# Changing a minibinder against a cyanobacterial HEPN domain protein

The target is a HEPN domain-containing protein from Cyanophyceae.

Target sequence: MSSEIIDRIQKACDSLRAAQLLLGEGLPDFAMSRAYYTMFYVAEAFLISRDFRFSSHSATISAFGREFIKPKELPVEFHQFLLQAFQSRAIGDYGACGSIEIEEAQIHIERAQKFIDLANNYFQVEPDPDK

Starting binder sequence: MKLSKDAAKFVLKLMIEDNESLRRDIDDDDDDDDDDDDDFTRPALAYFLKLFEQLIAILIEFLE

All structures and effects on binding described here come from computational prediction, not laboratory measurement.

## Candidate 1: F10I/E17K/L22P

With F10I/E17K/L22P, predicted affinity falls. Neither the starting design nor this variant docks convincingly, so contacts cannot explain the difference. A proline in the binder's first helix could disturb its backbone. The starting design remains the parent.

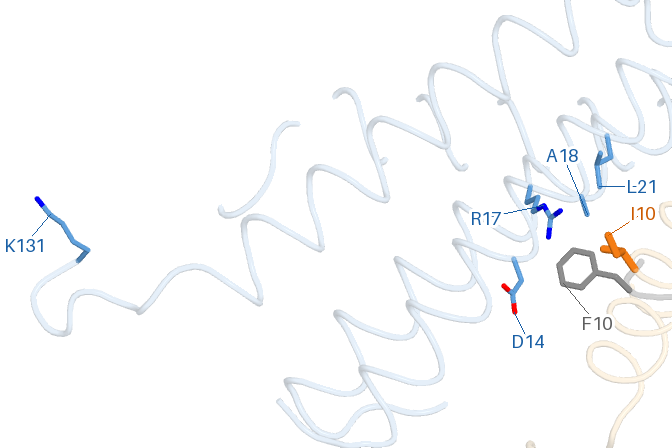
F10I near target Asp14, Arg17, Ala18 and Leu21, with the old side chain gray, the new one orange and target residues blue. These views use one predicted model apiece and draw its polar contacts as dashes; only those that persist from model to model count as bonds in the text.

## Candidate 2: D18S/F40G

D18S/F40G leaves predicted affinity about where it was. The first helix loses a negative charge and the second an aromatic ring, but the binder still has no reliable placement. Neither change is kept.

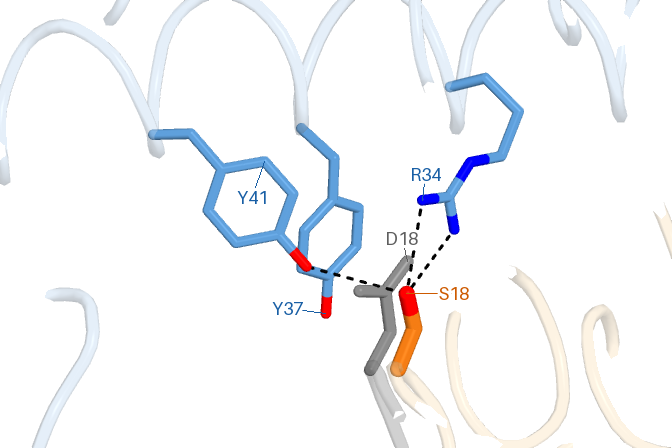
D18S with target Arg34, Tyr37 and Tyr41.

## Candidate 3: D18S/L45V/F52N

The calculation favors D18S/L45V/F52N, and a defined complex appears. Binder Ser18 hydrogen-bonds to target Arg34 and rests against Tyr37. From the second helix, Asn52 also hydrogen-bonds to that arginine, while Val45 meets target His57 and Phe86.

Asparagine can accept a hydrogen bond from arginine where phenylalanine cannot, which may help fix the orientation. D18S gave no such complex alongside F40G, so its partners seem to matter. This becomes the parent.

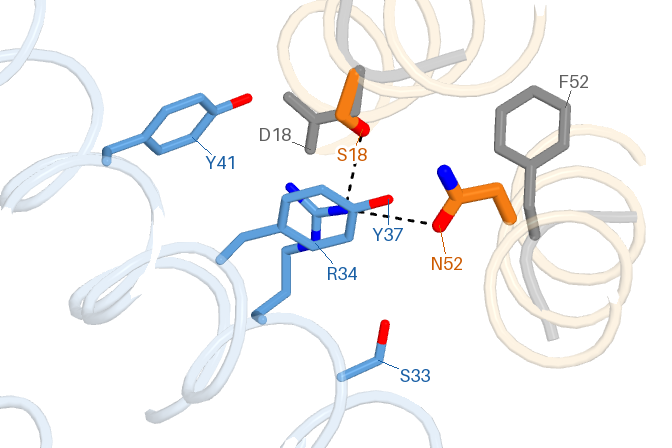
D18S and F52N with target Ser33, Arg34, Tyr37 and Tyr41.

## Candidate 4: S21R/D25E/D30E/F48L

Predicted affinity rises with S21R/D25E/D30E/F48L. Binder Ser21 only grazed target His57, whereas Arg21 forms a salt bridge with target Glu44, though it also nears the like-charged Arg8. Binder Glu25 keeps the aspartate's contacts with target Ser56 and His57, including a hydrogen bond to the His57 backbone. Position 30 makes no lasting contact either way.

In the second helix, Leu48 retains target Tyr36 and Phe86 but releases Ser33. Binder Leu22 also leaves target Tyr37, and binder Asp28 loses its hydrogen bond to Ser55. The salt bridge plausibly outweighs these losses, though it is not tested alone. All four changes carry forward.

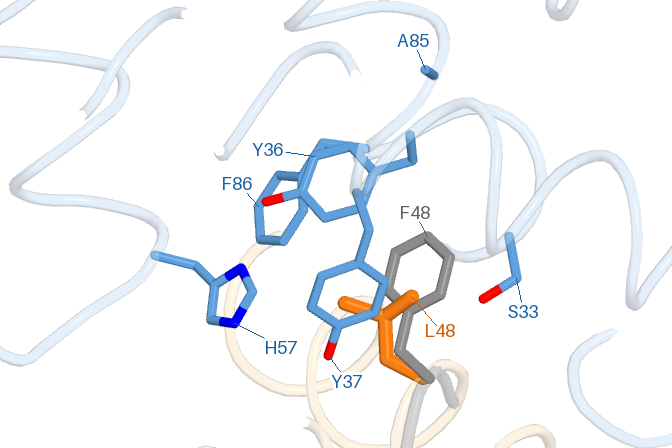
F48L with target Ser33, Tyr36, His57 and Phe86.

## Candidate 5: K2Y/L14W

K2Y/L14W is strongly disfavored by the calculation. Binder position 2, in the N-terminal loop, keeps its backbone hydrogen bond to target Glu25. Binder Trp14 adds target Lys11 to the leucine's contact with Asp14, and Val11 gains target Leu22. The contacts do not explain the drop, although an indole may be awkward on this charged patch. The parent stands.

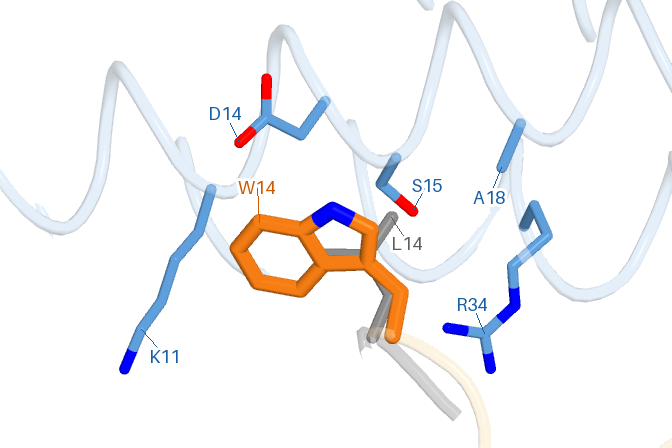
L14W with target Lys11, Asp14 and Ala18.

## Candidate 6: L3K/A7W

Predicted affinity falls sharply for L3K/A7W, which is dropped. Binder Leu3 lay against target Leu21 and Glu25 and bonded to the latter through its backbone. Lys3 holds none of this. Binder Trp7 now covers both target residues, where alanine only brushed Leu21.

The backbone bond from binder Lys2 to target Glu25 also goes, as does the contact of binder Leu51 with Asp29. Losing leucine, adding a large ring, or both may dislodge the N-terminal loop.

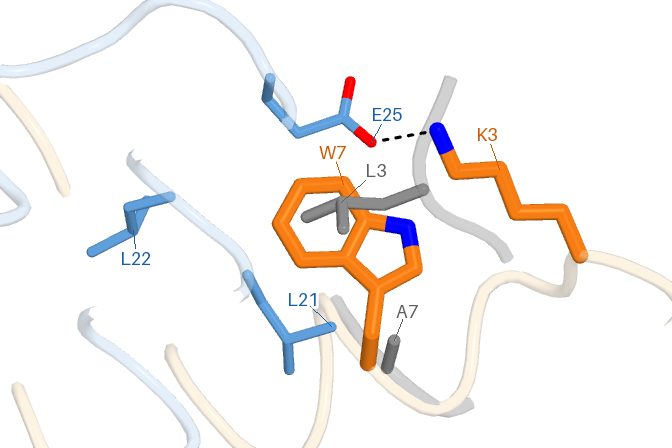
L3K and A7W with target Leu21, Leu22 and Glu25.

## Candidate 7: L3Y/Y47W/L48Y

L3Y/Y47W/L48Y brings a large fall in predicted affinity, and the complex is no longer well defined. In the parent, binder Leu3 meets target Leu21 and Glu25, Tyr47 lies along Arg89, and Leu48 sits against Tyr36 and Phe86. Every replacement is larger, so crowding is plausible. Position 48 accommodated phenylalanine earlier, however, so a ring there is not a sufficient explanation. None is kept.

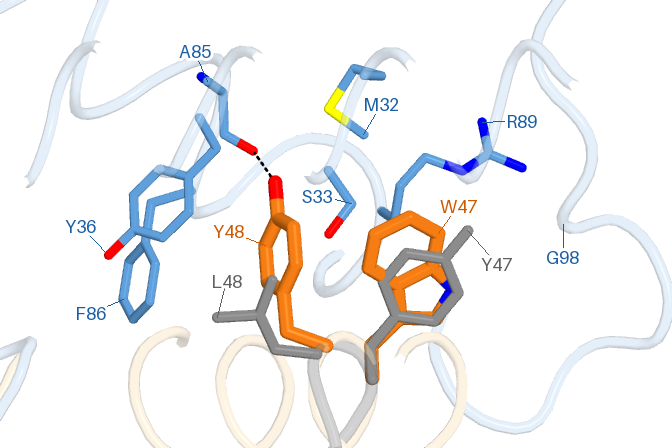
Y47W and L48Y with target Tyr36, Phe86 and Arg89.

## Candidate 8: M15A/F40A

M15A/F40A raises predicted affinity and becomes the parent. Binder Met15 pressed against target Arg34, which Ala15 only skims, while Ala40 preserves the phenylalanine's contact with target Gln87. Binder Val11 gains target Leu22, and Asn52 gains a hydrogen bond to Tyr37 as Ser18 loses one to Tyr41. Trimming both helices may let them settle more comfortably, and alanine suits helical backbones.

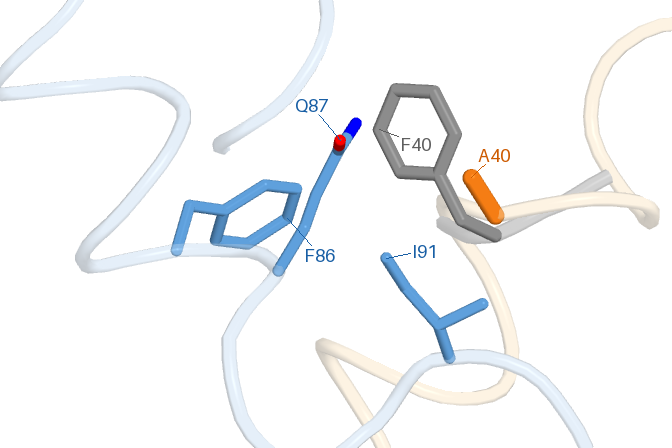
F40A with target Phe86, Gln87 and Ile91.

## Candidate 9: K50R/L55H

The calculation heavily disfavors K50R/L55H. Binder Arg50 just reaches target Tyr94, where lysine had no stable partner. Binder His55 keeps the leucine's neighbors, target Leu22 and Phe30, but its polar ring probably suits these hydrophobic residues poorly.

Binder Gln54 loses target Phe30, and Asn52 its bond to Tyr37. New contacts from binder Glu17 to target Lys11 and from Thr41 to Phe86 evidently do not compensate. The parent is retained.

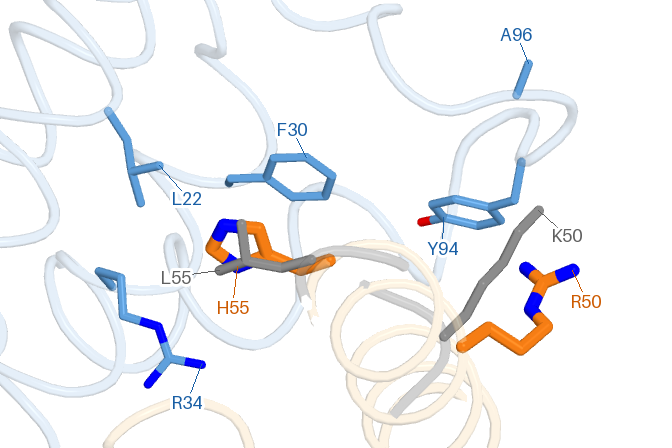
K50R and L55H with target Leu22, Phe30 and Tyr94.

## Candidate 10: A7I/K50E

With A7I/K50E, predicted affinity falls steeply. Binder Ile7 engages target Leu21 more fully than alanine did, and position 50 stays free of steady contacts. Binder Glu17 gains a salt bridge to target Lys11, but Leu3 loses its backbone bond to Glu25, Phe10 leaves Arg17, and Val11 leaves Leu22.

The branched isoleucine may wedge the first helix away, though the charge reversal could contribute. Both changes are discarded.

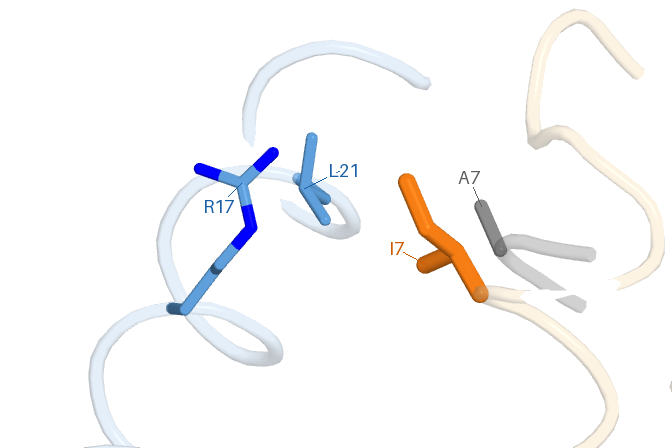
A7I with target Arg17 and Leu21.

## Candidate 11: L22A/I58V

L22A/I58V lowers predicted affinity. Binder Leu22 leaned on target His57, whereas alanine only grazes His57 and Tyr37. Binder Val58 no longer holds target Phe30 as isoleucine did. Although binder Val45 gains target His57 and Arg21 moves away from Arg8, shortening these side chains probably sacrifices useful packing. The parent stays.

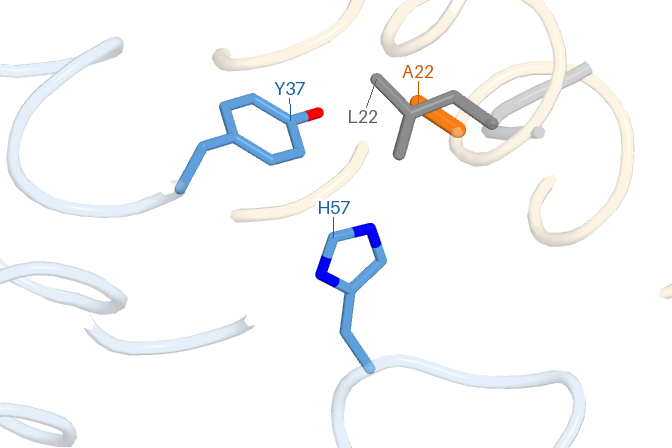
L22A with target Tyr37 and His57.

## Candidate 12: A7I/L14R

A7I/L14R is disfavored by a wide margin in the calculation and set aside. Binder Ile7 now meets target Ala18, and Phe10 again loses Arg17. Binder Arg14 trades the leucine's contact with target Asp14 for a position near Lys11, where repulsion is likely. A7I accompanied the same Phe10 loss before, so the arginine need not be the only cause.

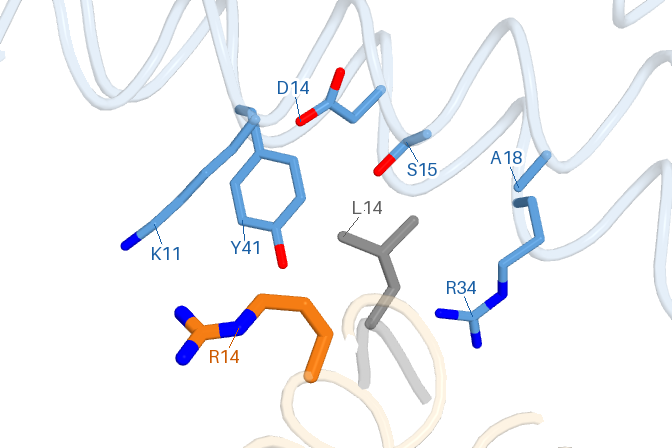
L14R with target Lys11, Asp14 and Arg34.

## Candidate 13: A7I/L22Y/A44Y/L55F

Predicted affinity falls a long way with A7I/L22Y/A44Y/L55F, and no trustworthy docking remains. In the parent, these binder positions face target Leu21, His57, Phe86 and the Leu22/Phe30 pair, respectively. Adding bulk at all of them may keep the helices from seating, but the effects cannot be separated. The parent is unchanged.

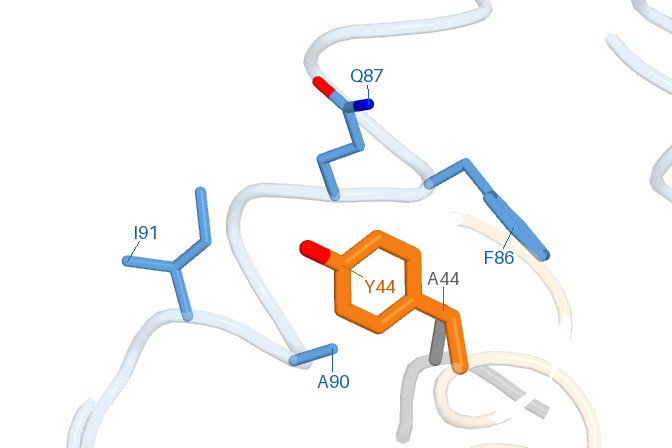
A44Y with target Phe86, Gln87, Ala90 and Ile91.

## Candidate 14: S18E/R21M/E25K/L55D

The calculation strongly disfavors S18E/R21M/E25K/L55D, which cannot be placed with confidence. It replaces the binder's Ser18, Arg21 and Glu25, the hydrogen-bond or salt-bridge partners of target Arg34, Glu44 and the His57 backbone. It also puts a carboxylate where binder Leu55 met target Leu22 and Phe30. Any of these could be costly, and none is carried forward.

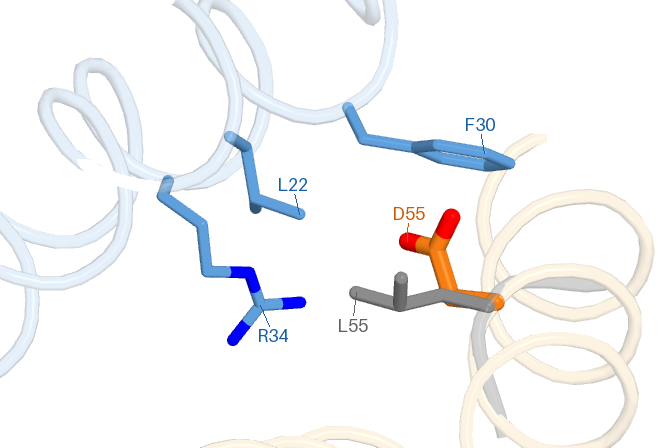
L55D with target Leu22, Phe30 and Arg34, the variant laid onto the parent's pose.

## Candidate 15: T41A/P43A

For T41A/P43A, predicted affinity rises. Binder Thr41 rested on target Ser58, while Ala41 only brushes Ser58 and Phe86. Binder position 43 skims target Ala90 before and after, and Asn52 loses its bond to Tyr37.

The contacts offer no clear reason for the gain. Alanine is a better helix former than threonine or proline, so the second helix may be steadier. This is the new parent.

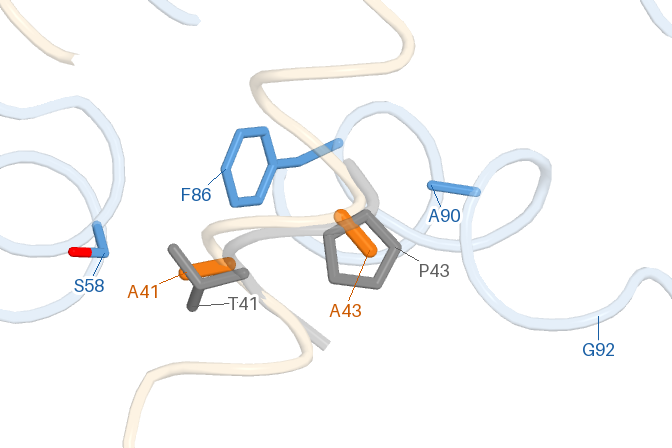
T41A and P43A with target Ser58, Phe86 and Ala90.

## Candidate 16: M1H/F10N/R21Y/L55F

M1H/F10N/R21Y/L55F produces a large drop in predicted affinity and is rejected. Binder Phe10 spanned target Asp14, Arg17, Ala18 and Leu21, whereas Asn10 scarcely reaches Asp14. Binder His1 gives up the methionine's contact with target Glu25 and only grazes Leu21, and Lys2 and Leu3 lose their bonds to that glutamate.

Binder Tyr21 abandons target Phe40 and the Glu44 salt bridge for backbone hydrogen bonds to Phe54 and Ser56. Binder Phe55 adds target Arg34 to its contacts, and Leu14 gains Lys11. These seem poor substitutes for the lost anchors.

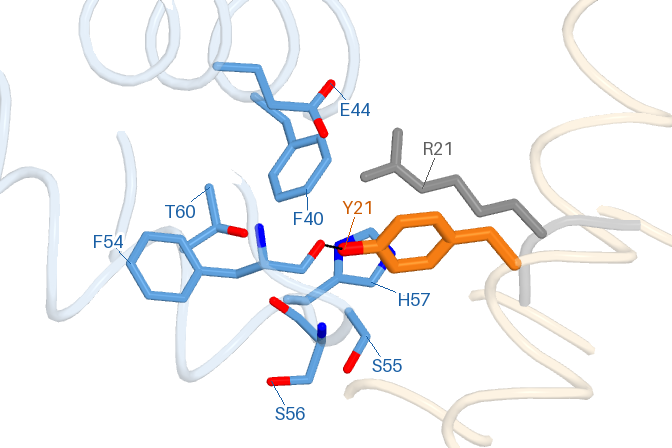
R21Y with target Phe40, Glu44, Phe54 and Ser56.

## Candidate 17: E17D/D37A

Predicted affinity is essentially unchanged by E17D/D37A. Binder Asp17 keeps the glutamate's salt bridge to target Lys11, suggesting that either length of acid serves. Binder position 37, in the loop between the helices, has no persistent contact either way. The parent is kept.

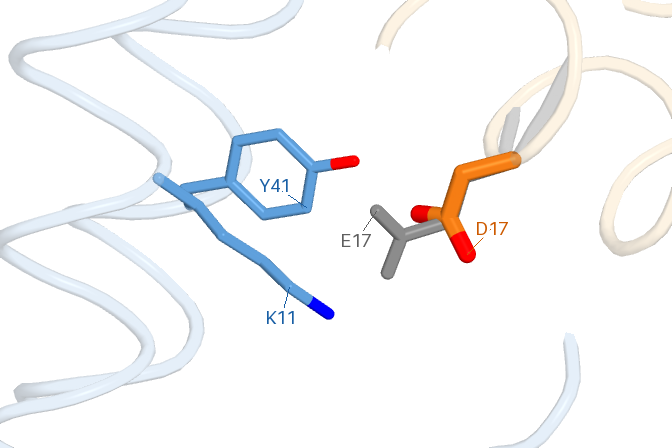
E17D with target Lys11 and Tyr41.

## Candidate 18: M1R/E25S/A40F/A44Y

M1R/E25S/A40F/A44Y is sharply disfavored by the calculation. Binder Arg1 only skims target Glu25, which methionine lay against, and binder Ser25 loses the hydrogen bond to the His57 backbone. Binder Phe40 extends from target Ile91 to Gln87 and Ala90. Binder Tyr44 keeps target Phe86 and swaps Gln87 for Tyr36, Arg89 and Ala90.

Meanwhile binder Tyr47 loses target Ala90 and Leu48 loses Phe86, suggesting that the rings displace their neighbors. Binder Arg21 leaves target Arg8 and bonds to the Phe54 and Ser55 backbones, apparently to little benefit. The parent stands.

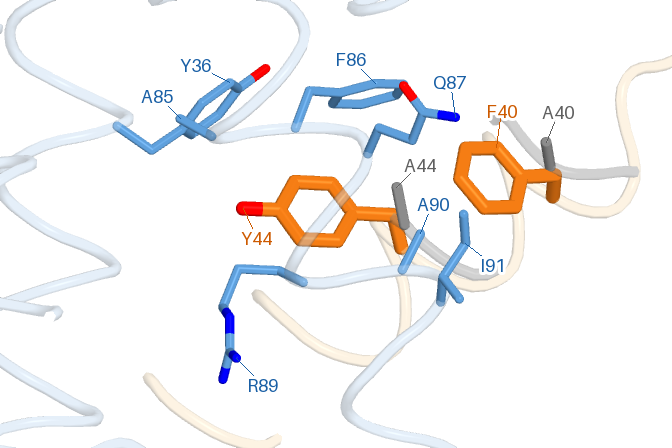
A40F and A44Y with target Phe86, Gln87, Ala90 and Ile91.

## Candidate 19: K2N/E64A

K2N/E64A makes little difference to predicted affinity and is not adopted. Binder Asn2 keeps the bond to target Glu25, as expected for a backbone interaction. The binder's C-terminal residue has no steady contact in either form.

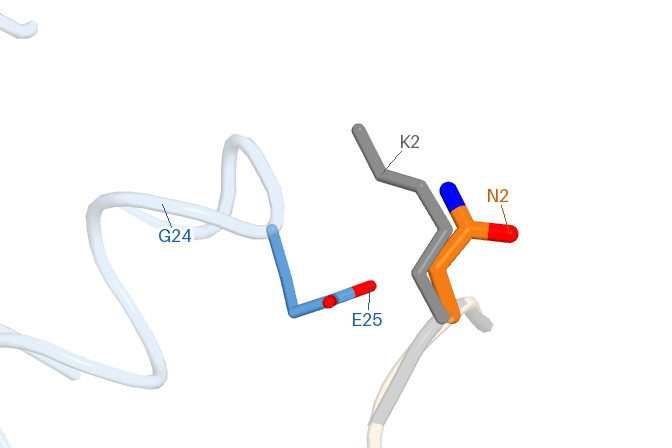
K2N with target Gly24 and Glu25.

## What the predictions favor

The best design is candidate 15, carrying M15A/D18S/S21R/D25E/D30E/F40A/T41A/P43A/L45V/F48L/F52N. It has a confidently modelled interface and far higher predicted affinity than the start.

Final binder sequence: MKLSKDAAKFVLKLAIESNERLRREIDDDEDDDDDDDDDAARAAVAYLLKLNEQLIAILIEFLE

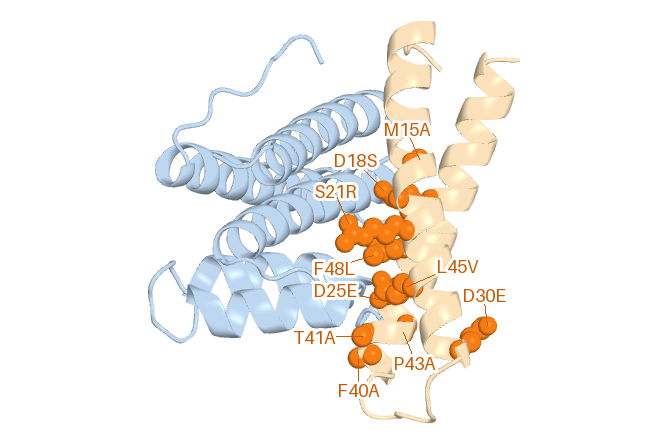
The whole final complex, with the target pale blue, the binder pale orange and side chains that differ from the start as orange spheres.

Because changes came in groups, the preferences at single positions are inferences. The predictions favor hydrophobic binder side chains on the target's nonpolar patches: Leu3 and Phe10 at target Leu21, Val11 and Leu55 at target Leu22, and Leu51, Leu55 and Ile58 around Phe30. Binder Leu22 covers target His57, Val45 and Leu48 meet Phe86, and Tyr47 lies along Arg89.

They also favor matched polar partners: binder Ser18 and Asn52 for target Arg34, Arg21 for Glu44, an acid at 17 for Lys11, and Glu25 for the His57 backbone. The binder's N-terminal backbone should remain within reach of target Glu25.

Alanine is preferred at binder positions 7, 15, 40, 41, 43 and 44. The calculations argue against added bulk at 7, 40 and 44, tryptophan or arginine at 14, shortening 22 and 58 together, and polar or aromatic replacements for Leu55.